A phenylalanine on a beta strand lies in the middle of this binding site, with a methionine and a proline from a neighboring helix on one side and loops close by. The surface belongs to an arginyl tRNA synthetase N-terminal domain-containing protein from Rhizobium, and the binder is a nanobody, numbered sequentially along its chain.

Target sequence: MSVKSAALAALASAYKLNGLEAAPSVVRSTKPEFGDLQCNDMMPLAKAAGKTARELAASVATAAHHDVFEDVSVAGPGFLNFRLSNETIAQRRQLCWEIPR

Starting nanobody: QVQLAESGGGLVQPGGSLRLSCSASGGIFRDYVMGWYRQAPGKQRELVASIFNGGRVYTNYADSVKGRFTISRDNVEKRVYLEMNNLKPEDTAVYYCNAEGIEGEYWGQGTQVTVSS

The predicted pose of the binder on its target:
Amino acid sequence: MSVKSAALAALASAYKLNGLEAAPSVVRSTKPEFGDLQCNDMMPLAKAAGKTARELAASVATAAHHDVFEDVSVAGPGFLNFRLSNETIAQRRQLCWEIPR
Amino acid sequence: QVQLAESGGGLVQPGGSLRLSCSASGGIFRDYVMGWYRQAPGKQRELVASIFNGGRVYTNYADSVKGRFTISRDNVEKRVYLEMNNLKPEDTAVYYCNAEGIEGEYWGQGTQVTVSS
């Protein structure tokens, strides 16, 4: 499973637990100090969820788990950040690496 | 480091229109939630409108400006606009362009809008 697919699966589960009926999306982080992948969906989804974007992001981050990631965190206006575990980074260096779209 | 510069403010009569523009440089423009805030004398700075177009388009407006103001952005030219119609004296304020990214916020210097008969 690619790192992008792992993030999407974790988000899909977390969206279901939070009552969100949307397809998750992720992009590559442009600022590596915050993580490796970023989800920007919380702002458009927050109004329907009756929460601020940061509140929704916190709830989704708590529920979004996968062994590929060391953590999922919230920053800025409500961006979710996925940081790869050191084990995953080491494994990926032995294989062709695809940049998430 | 993102730098923001506003223009288009001025004096207008009630019922009039203005279009504010904000140019941005530095950073990857598309990564930021762009917004307009305003601050009237003796008041706290408040959100007027915000827009994010990172794949899914999102806009948000203060209730007091819904239906009168329109925010838009041009990701190629790195500009944000606020079209303000049916202006009222209560819209008098300094208007600030804002960019909020994962690392924090950036602000322009502000442009004065005065609505007076």

The nanobody begins with all three binding loops on the target: CDR1 at Thr30, Met43 and Pro77, CDR2 at Asn40, Met43, Pro44 and that central Phe79, and CDR3 reaching from Pro77 across to Lys31 and Phe34. Every structure and effect described here is computed, not measured. Each step mutates the working design, the best nanobody so far, and is judged against it.

We begin in CDR2, with asparagine in place of Arg56. Binding-wise, this variant is predicted to be severely impaired. The arginine lies against Pro44 on the target's helix, and with asparagine there is no reliable model of the complex. The shorter side chain may lack the reach to cover that proline.

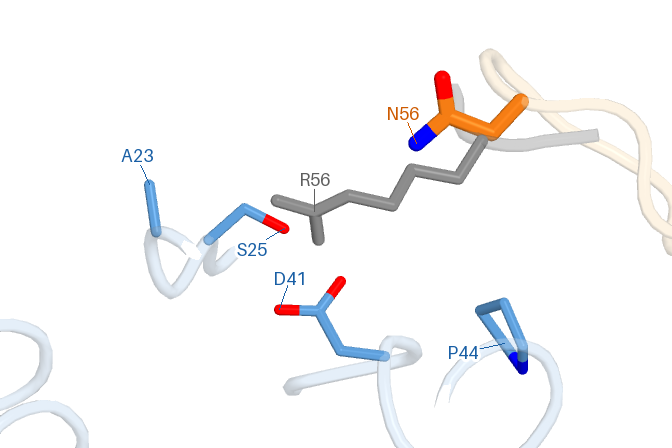
Asparagine in place of Arg56, overlaid on the earlier pose near target Ala23, Asp41 and Pro44, with the old side chain gray, the new one orange and the target's residues blue. Here and below, any dashes link polar atoms that lie close in one sampled model; only those that persist from model to model count as bonds in the text.

With serine in place of Val33 in CDR1, the binder is expected to hold the target far more loosely than the working design does. Valine rests on the target's Met43 and Pro77, both nonpolar, while the serine variant finds no convincing pose. A small hydroxyl-bearing side chain is probably poor cover for such a greasy patch.

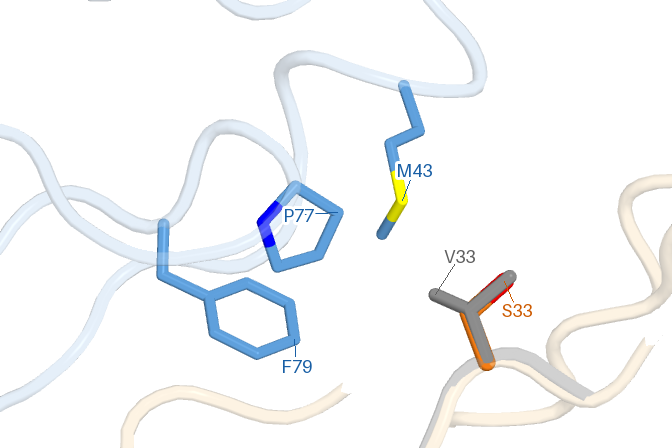
Serine in place of Val33, overlaid on the earlier pose beside target Met43, Pro77 and Phe79.

Next comes phenylalanine in place of Glu103 in CDR3, and the computed verdict is strongly destabilizing for binding. The glutamate sits against the target's Lys31 and Phe34. Pairing one aromatic ring with another sounds attractive, but this variant cannot be placed on the target with confidence.

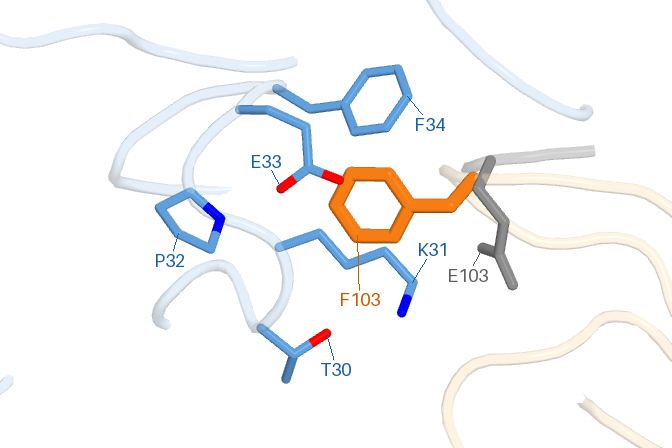
Phenylalanine in place of Glu103, overlaid on the earlier pose near target Lys31, Glu33 and Phe34.

With lysine in place of Glu103, predicted binding is much worse. Again, no dependable pose replaces the contacts with Lys31 and Phe34. Both substitutions remove a negative charge from beside the target's lysine, which suggests that the acid matters here, although no salt bridge is modelled in the working design.

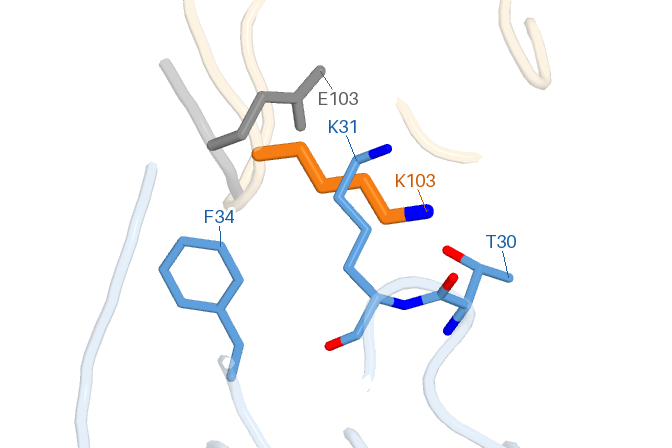
Lysine in place of Glu103, overlaid on the earlier pose near target Thr30, Lys31 and Phe34.

Back in CDR1, leucine in place of Val33 gives a variant with improved predicted binding. Leucine meets the same target residues, Met43 and Pro77, and its extra carbon may fill the space between them better. That would fit the serine result too. Elsewhere, the binder's framework Lys66 is no longer close to the like-charged Lys47 of the target, and the binder's Ile102 loses its contact with Phe79. Leu33 joins the working design.

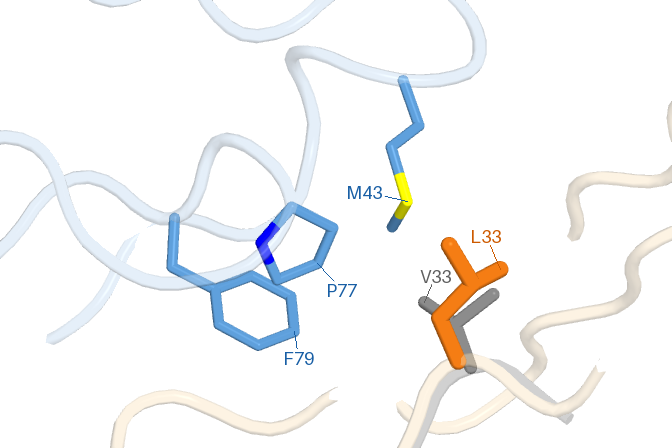
Leucine in place of Val33, with target Met43, Pro77 and Phe79.

With glutamine in place of Ile102 in CDR3, the binder is modelled as holding on more tightly than the working design. Isoleucine rests on the target's Phe34 and Ala75. Glutamine leans on Phe34 and Phe79 and hydrogen bonds to Asn81, so it seems to suit a spot where aromatic rings border a polar group. The binder's Ile28 also picks up Lys31, while its Glu103 comes off Phe34. Gln102 is carried forward.

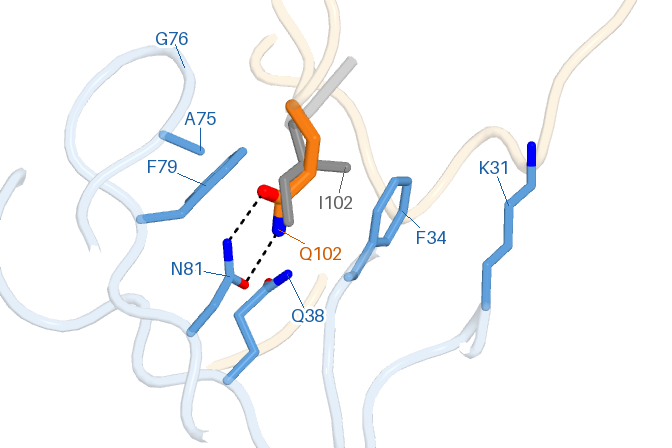
Glutamine in place of Ile102, among target Phe34, Ala75, Phe79 and Asn81.

The next mutation is serine in place of Asp31 in CDR1, which is predicted to destabilize binding. Aspartate both hydrogen bonds to the target's Thr30 and presses against it, whereas serine only grazes Thr30 and Phe79. Serine can form hydrogen bonds, but it is probably too short to make this one. Asp31 stays.

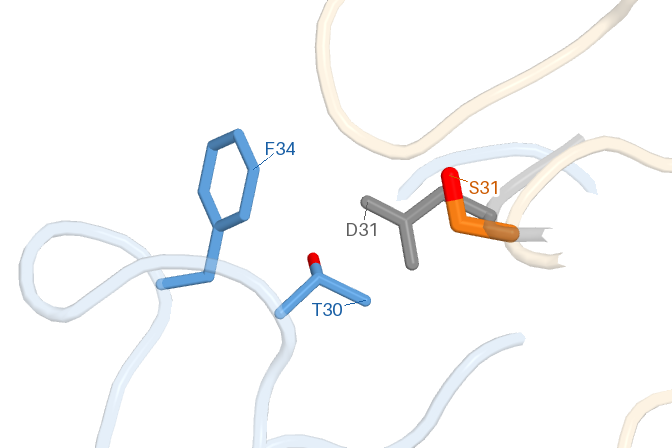
Serine in place of Asp31, near target Thr30 and Phe34.

Four mutations now arrive together: isoleucine in place of Asn53, valine in place of Gly55 and methionine in place of Val57, all in CDR2, plus tryptophan in place of Glu100 in CDR3. Under this set, computed binding is better.

Glu100 rests only on the target's Pro77, while the broad tryptophan ring extends over Arg54 and Gly76 as well. Gly55 merely brushes Val27 and Asn40, but Val55 settles against Ser25 and makes a backbone hydrogen bond to Asn40. Position 53 has no lasting target contact either way, and position 57 still just skims Pro44. The new contacts are plausible contributors, but this step cannot divide the credit. All four mutations enter the working design.

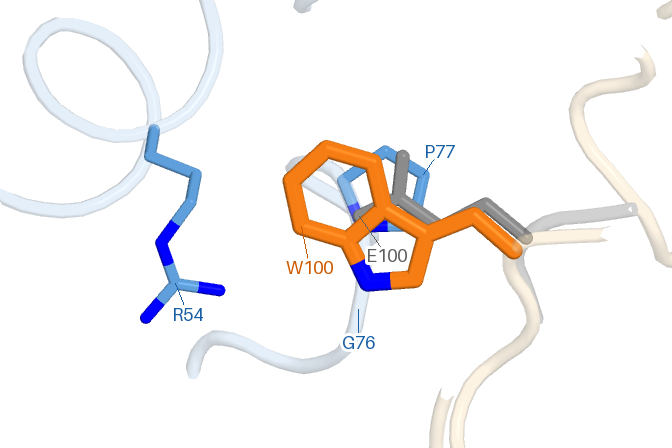
Tryptophan in place of Glu100, with target Arg54, Gly76 and Pro77.

Methionine in place of Trp100 leaves the variant essentially unchanged in predicted binding. It keeps the contact with the target's Pro77 and gives up Arg54 and Gly76. Those extra contacts therefore appear dispensable, a reason not to credit the previous gain to the tryptophan ring alone. With no advantage to methionine, Trp100 remains.

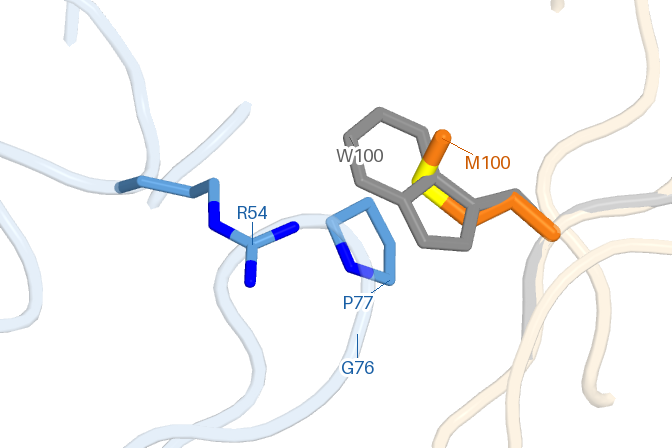
Methionine in place of Trp100, with target Arg54, Gly76 and Pro77.

With serine in place of Gly101 in CDR3, the binder is expected to grip more loosely than the working design. Both residues make only glancing contact with the target's Gly76, Pro77 and Phe79, and the binder's Glu103 even gains a salt bridge to Lys31 and contact with Phe34. The contacts do not explain the drop. Perhaps the loop needs a backbone shape that comes most easily to glycine.

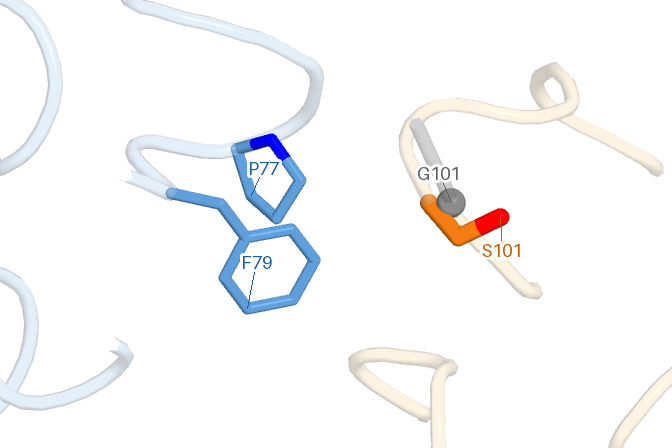
Serine in place of Gly101, beside target Pro77 and Phe79.

The next step combines alanine in place of Gly54, tyrosine in place of Val55, tyrosine in place of Arg56 and alanine in place of Gly101. The modelled effect on binding is heavily destabilizing.

In the working design, Arg56 by now forms a salt bridge with the target's Asp41, hydrogen bonds to the backbone of Ala23, and lies along Asp41 and Pro44. Tyrosine keeps Pro44 and finds the backbone of Asn40, but has no charge to offer Asp41. Tyr55 trades Ser25 and the backbone bond to Asn40 for contact with Val27. The alanines stay as marginal to the interface as the glycines, and the binder's Glu103 again pairs with Lys31. Losing the arginine is a likely cost, though no mutation is isolated here.

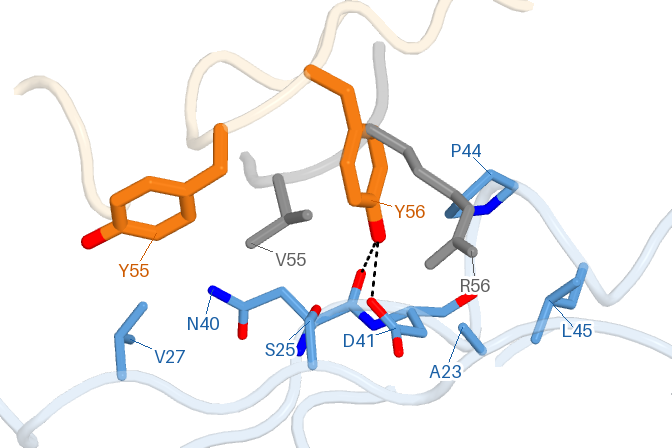
Tyrosines in place of Arg56 and Val55, near target Ala23, Ser25, Val27, Asn40, Asp41 and Pro44.

With tyrosine in place of Gln102, binding is predicted to be far worse. In the current working design, glutamine fits against the target's Phe34, Ala75 and Phe79 while hydrogen bonding to Asn81. Tyrosine retains only Phe34 and Ala75, and over in CDR2 the backbone bond from Val55 to Asn40 disappears. Neither isoleucine nor tyrosine makes the bond to Asn81, which supports the idea that this spot prefers a slim side chain with a polar tip.

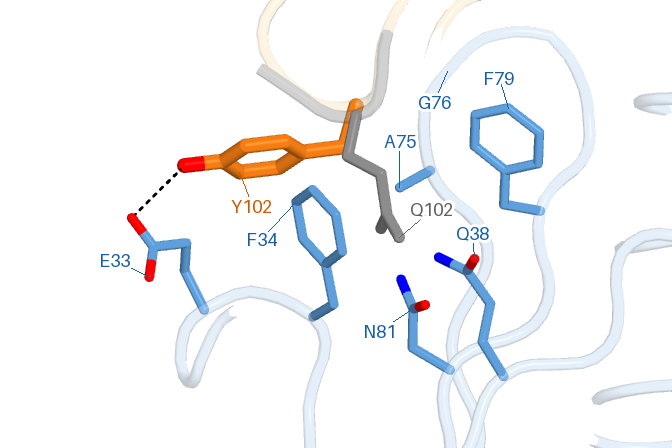
Tyrosine in place of Gln102, among target Phe34, Ala75, Phe79 and Asn81.

Aspartate in place of Phe52 in CDR2 yields a variant whose computed binding is badly impaired. The phenylalanine ring nestles among the target's Asn40, Met43 and Phe79, and without it no trustworthy pose emerges. A short, charged side chain would lose that nonpolar contact and be costly to bury.

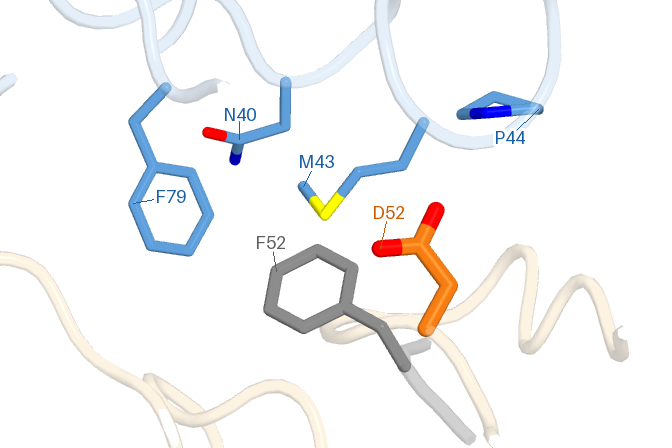
Aspartate in place of Phe52, with target Asn40, Met43, Pro44 and Phe79.

With histidine in place of Arg30, tyrosine in place of Phe52, leucine in place of Arg56 and lysine in place of Tyr58, the binder's predicted hold is much looser than the working design's.

Leu56 still reaches the target's Pro44 but abandons Asp41 and Ala23. Tyr58 covers Met43 and Pro44, while lysine manages only the proline. Tyr52 preserves the ring's contacts and adds a hydrogen bond to Asn40, and His30 loses a faint touch on Thr30. Elsewhere in the binder, Val55 loses its bond to Asn40, Lys66 returns to the vicinity of the target's Lys47, and Gln102 gains a hydrogen bond to Gln38. The losses at 56 and 58 look the likeliest causes, but cannot be separated.

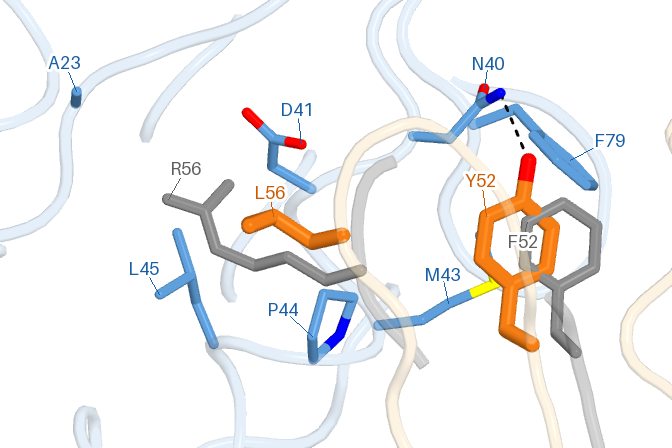
Tyrosine in place of Phe52 and leucine in place of Arg56, near target Asn40, Asp41, Met43, Pro44 and Phe79.

Another combination puts phenylalanine in place of Arg30, glutamate in place of Asp31, serine in place of Phe52 and leucine in place of Arg56. It is predicted to be deeply destabilizing for binding. No credible complex remains to inspect. The set alters the partner of the target's Thr30, removes the ring at Met43 and Phe79, and takes away the charge facing Asp41, any of which could contribute.

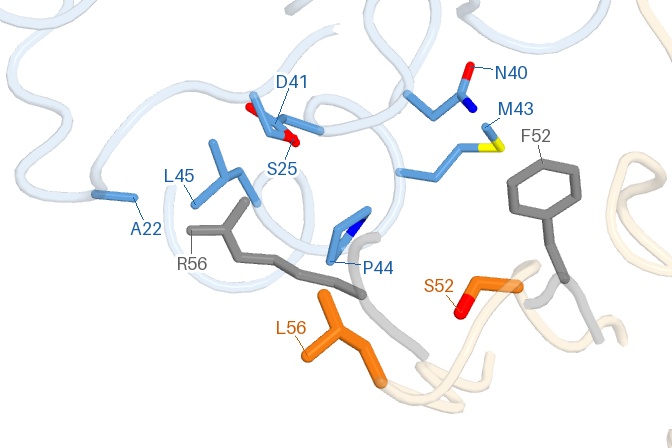
Leucine in place of Arg56 and serine in place of Phe52, near target Asn40, Asp41, Met43 and Pro44.

With phenylalanine in place of Leu33, isoleucine in place of Phe52, isoleucine in place of Gly54 and threonine in place of Val55, expected binding is far worse. The pose is too uncertain to read. Positions 33 and 52 both meet the target's Met43, and positions 54 and 55 sit by Asn40. Since the residues around Met43 stay hydrophobic, shape may matter as much as greasiness, though the individual effects are unknown.

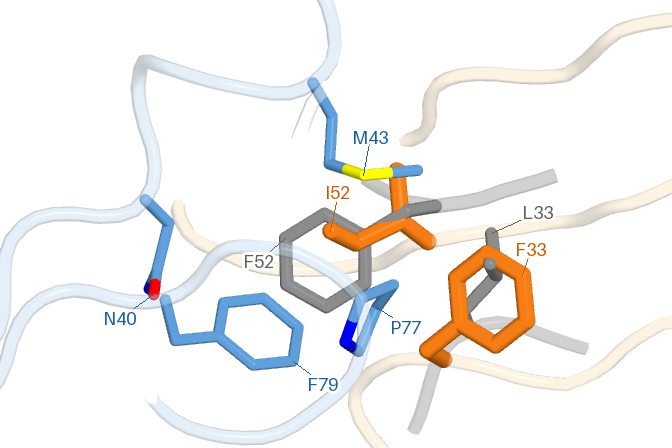
Isoleucine in place of Phe52 and phenylalanine in place of Leu33, with target Asn40, Met43, Pro77 and Phe79.

Tyrosine in place of Phe52, this time alone, leaves predicted binding about where it was. The ring still meets the target's Asn40, Met43 and Phe79. It adds a hydrogen bond to Asn40 as the binder's Val55 loses its own, so the two changes may cancel. This also suggests that Tyr52 by itself does not account for the drop in the earlier combination. Phe52 stays.

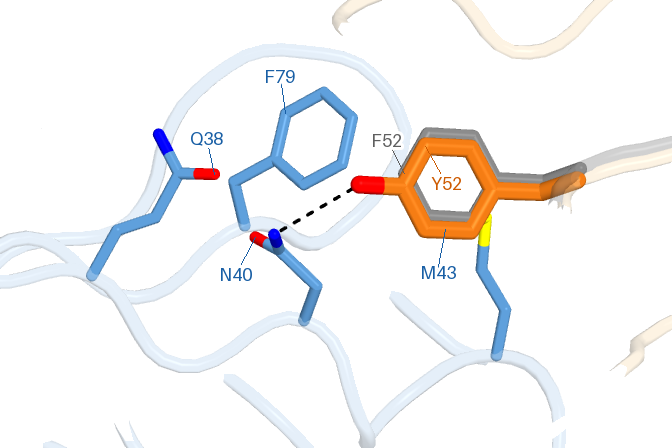
Tyrosine in place of Phe52, with target Gln38, Asn40, Met43 and Phe79.

The best design overall is the working design, carrying Leu33, Ile53, Val55, Met57, Trp100 and Gln102. It is predicted to bind far better than the starting nanobody, with a confidently modelled interface.

Final nanobody: QVQLAESGGGLVQPGGSLRLSCSASGGIFRDYLMGWYRQAPGKQRELVASIFIGVRMYTNYADSVKGRFTISRDNVEKRVYLEMNNLKPEDTAVYYCNAWGQEGEYWGQGTQVTVSS

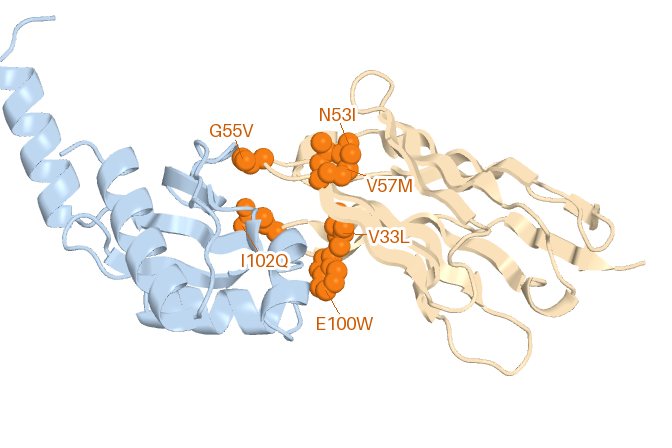
The whole final complex, with the target pale blue, the binder pale orange and the side chains that differ from the start as orange spheres.

For this target, the predictions favor nonpolar cover over Met43, Pro44, Pro77 and Phe79. On the binder, that means leucine at 33 and an aromatic ring at 52, either phenylalanine or tyrosine. Tyr58 completes the cover, though it is never tested alone. Position 100 is more forgiving, with tryptophan or methionine resting on Pro77.

Around that core, the predictions favor polar side chains of the right reach: Arg56 for the target's Asp41 and Ala23 backbone, Asp31 for Thr30, and Gln102 for Asn81. Val55 adds a backbone bond to Asn40, with its own share of the gain unresolved. Glycine is the preferred residue at 101, and glutamate at 103, at least as tested in the starting design.

The changes to avoid are small polar or charged residues in the nonpolar core, serine at 31 or 101, tyrosine at 102, phenylalanine or lysine at 103, and giving up the arginine at 56. An extra hydrogen bond or salt bridge is no guarantee either, since several variants gain one without any rise in predicted binding.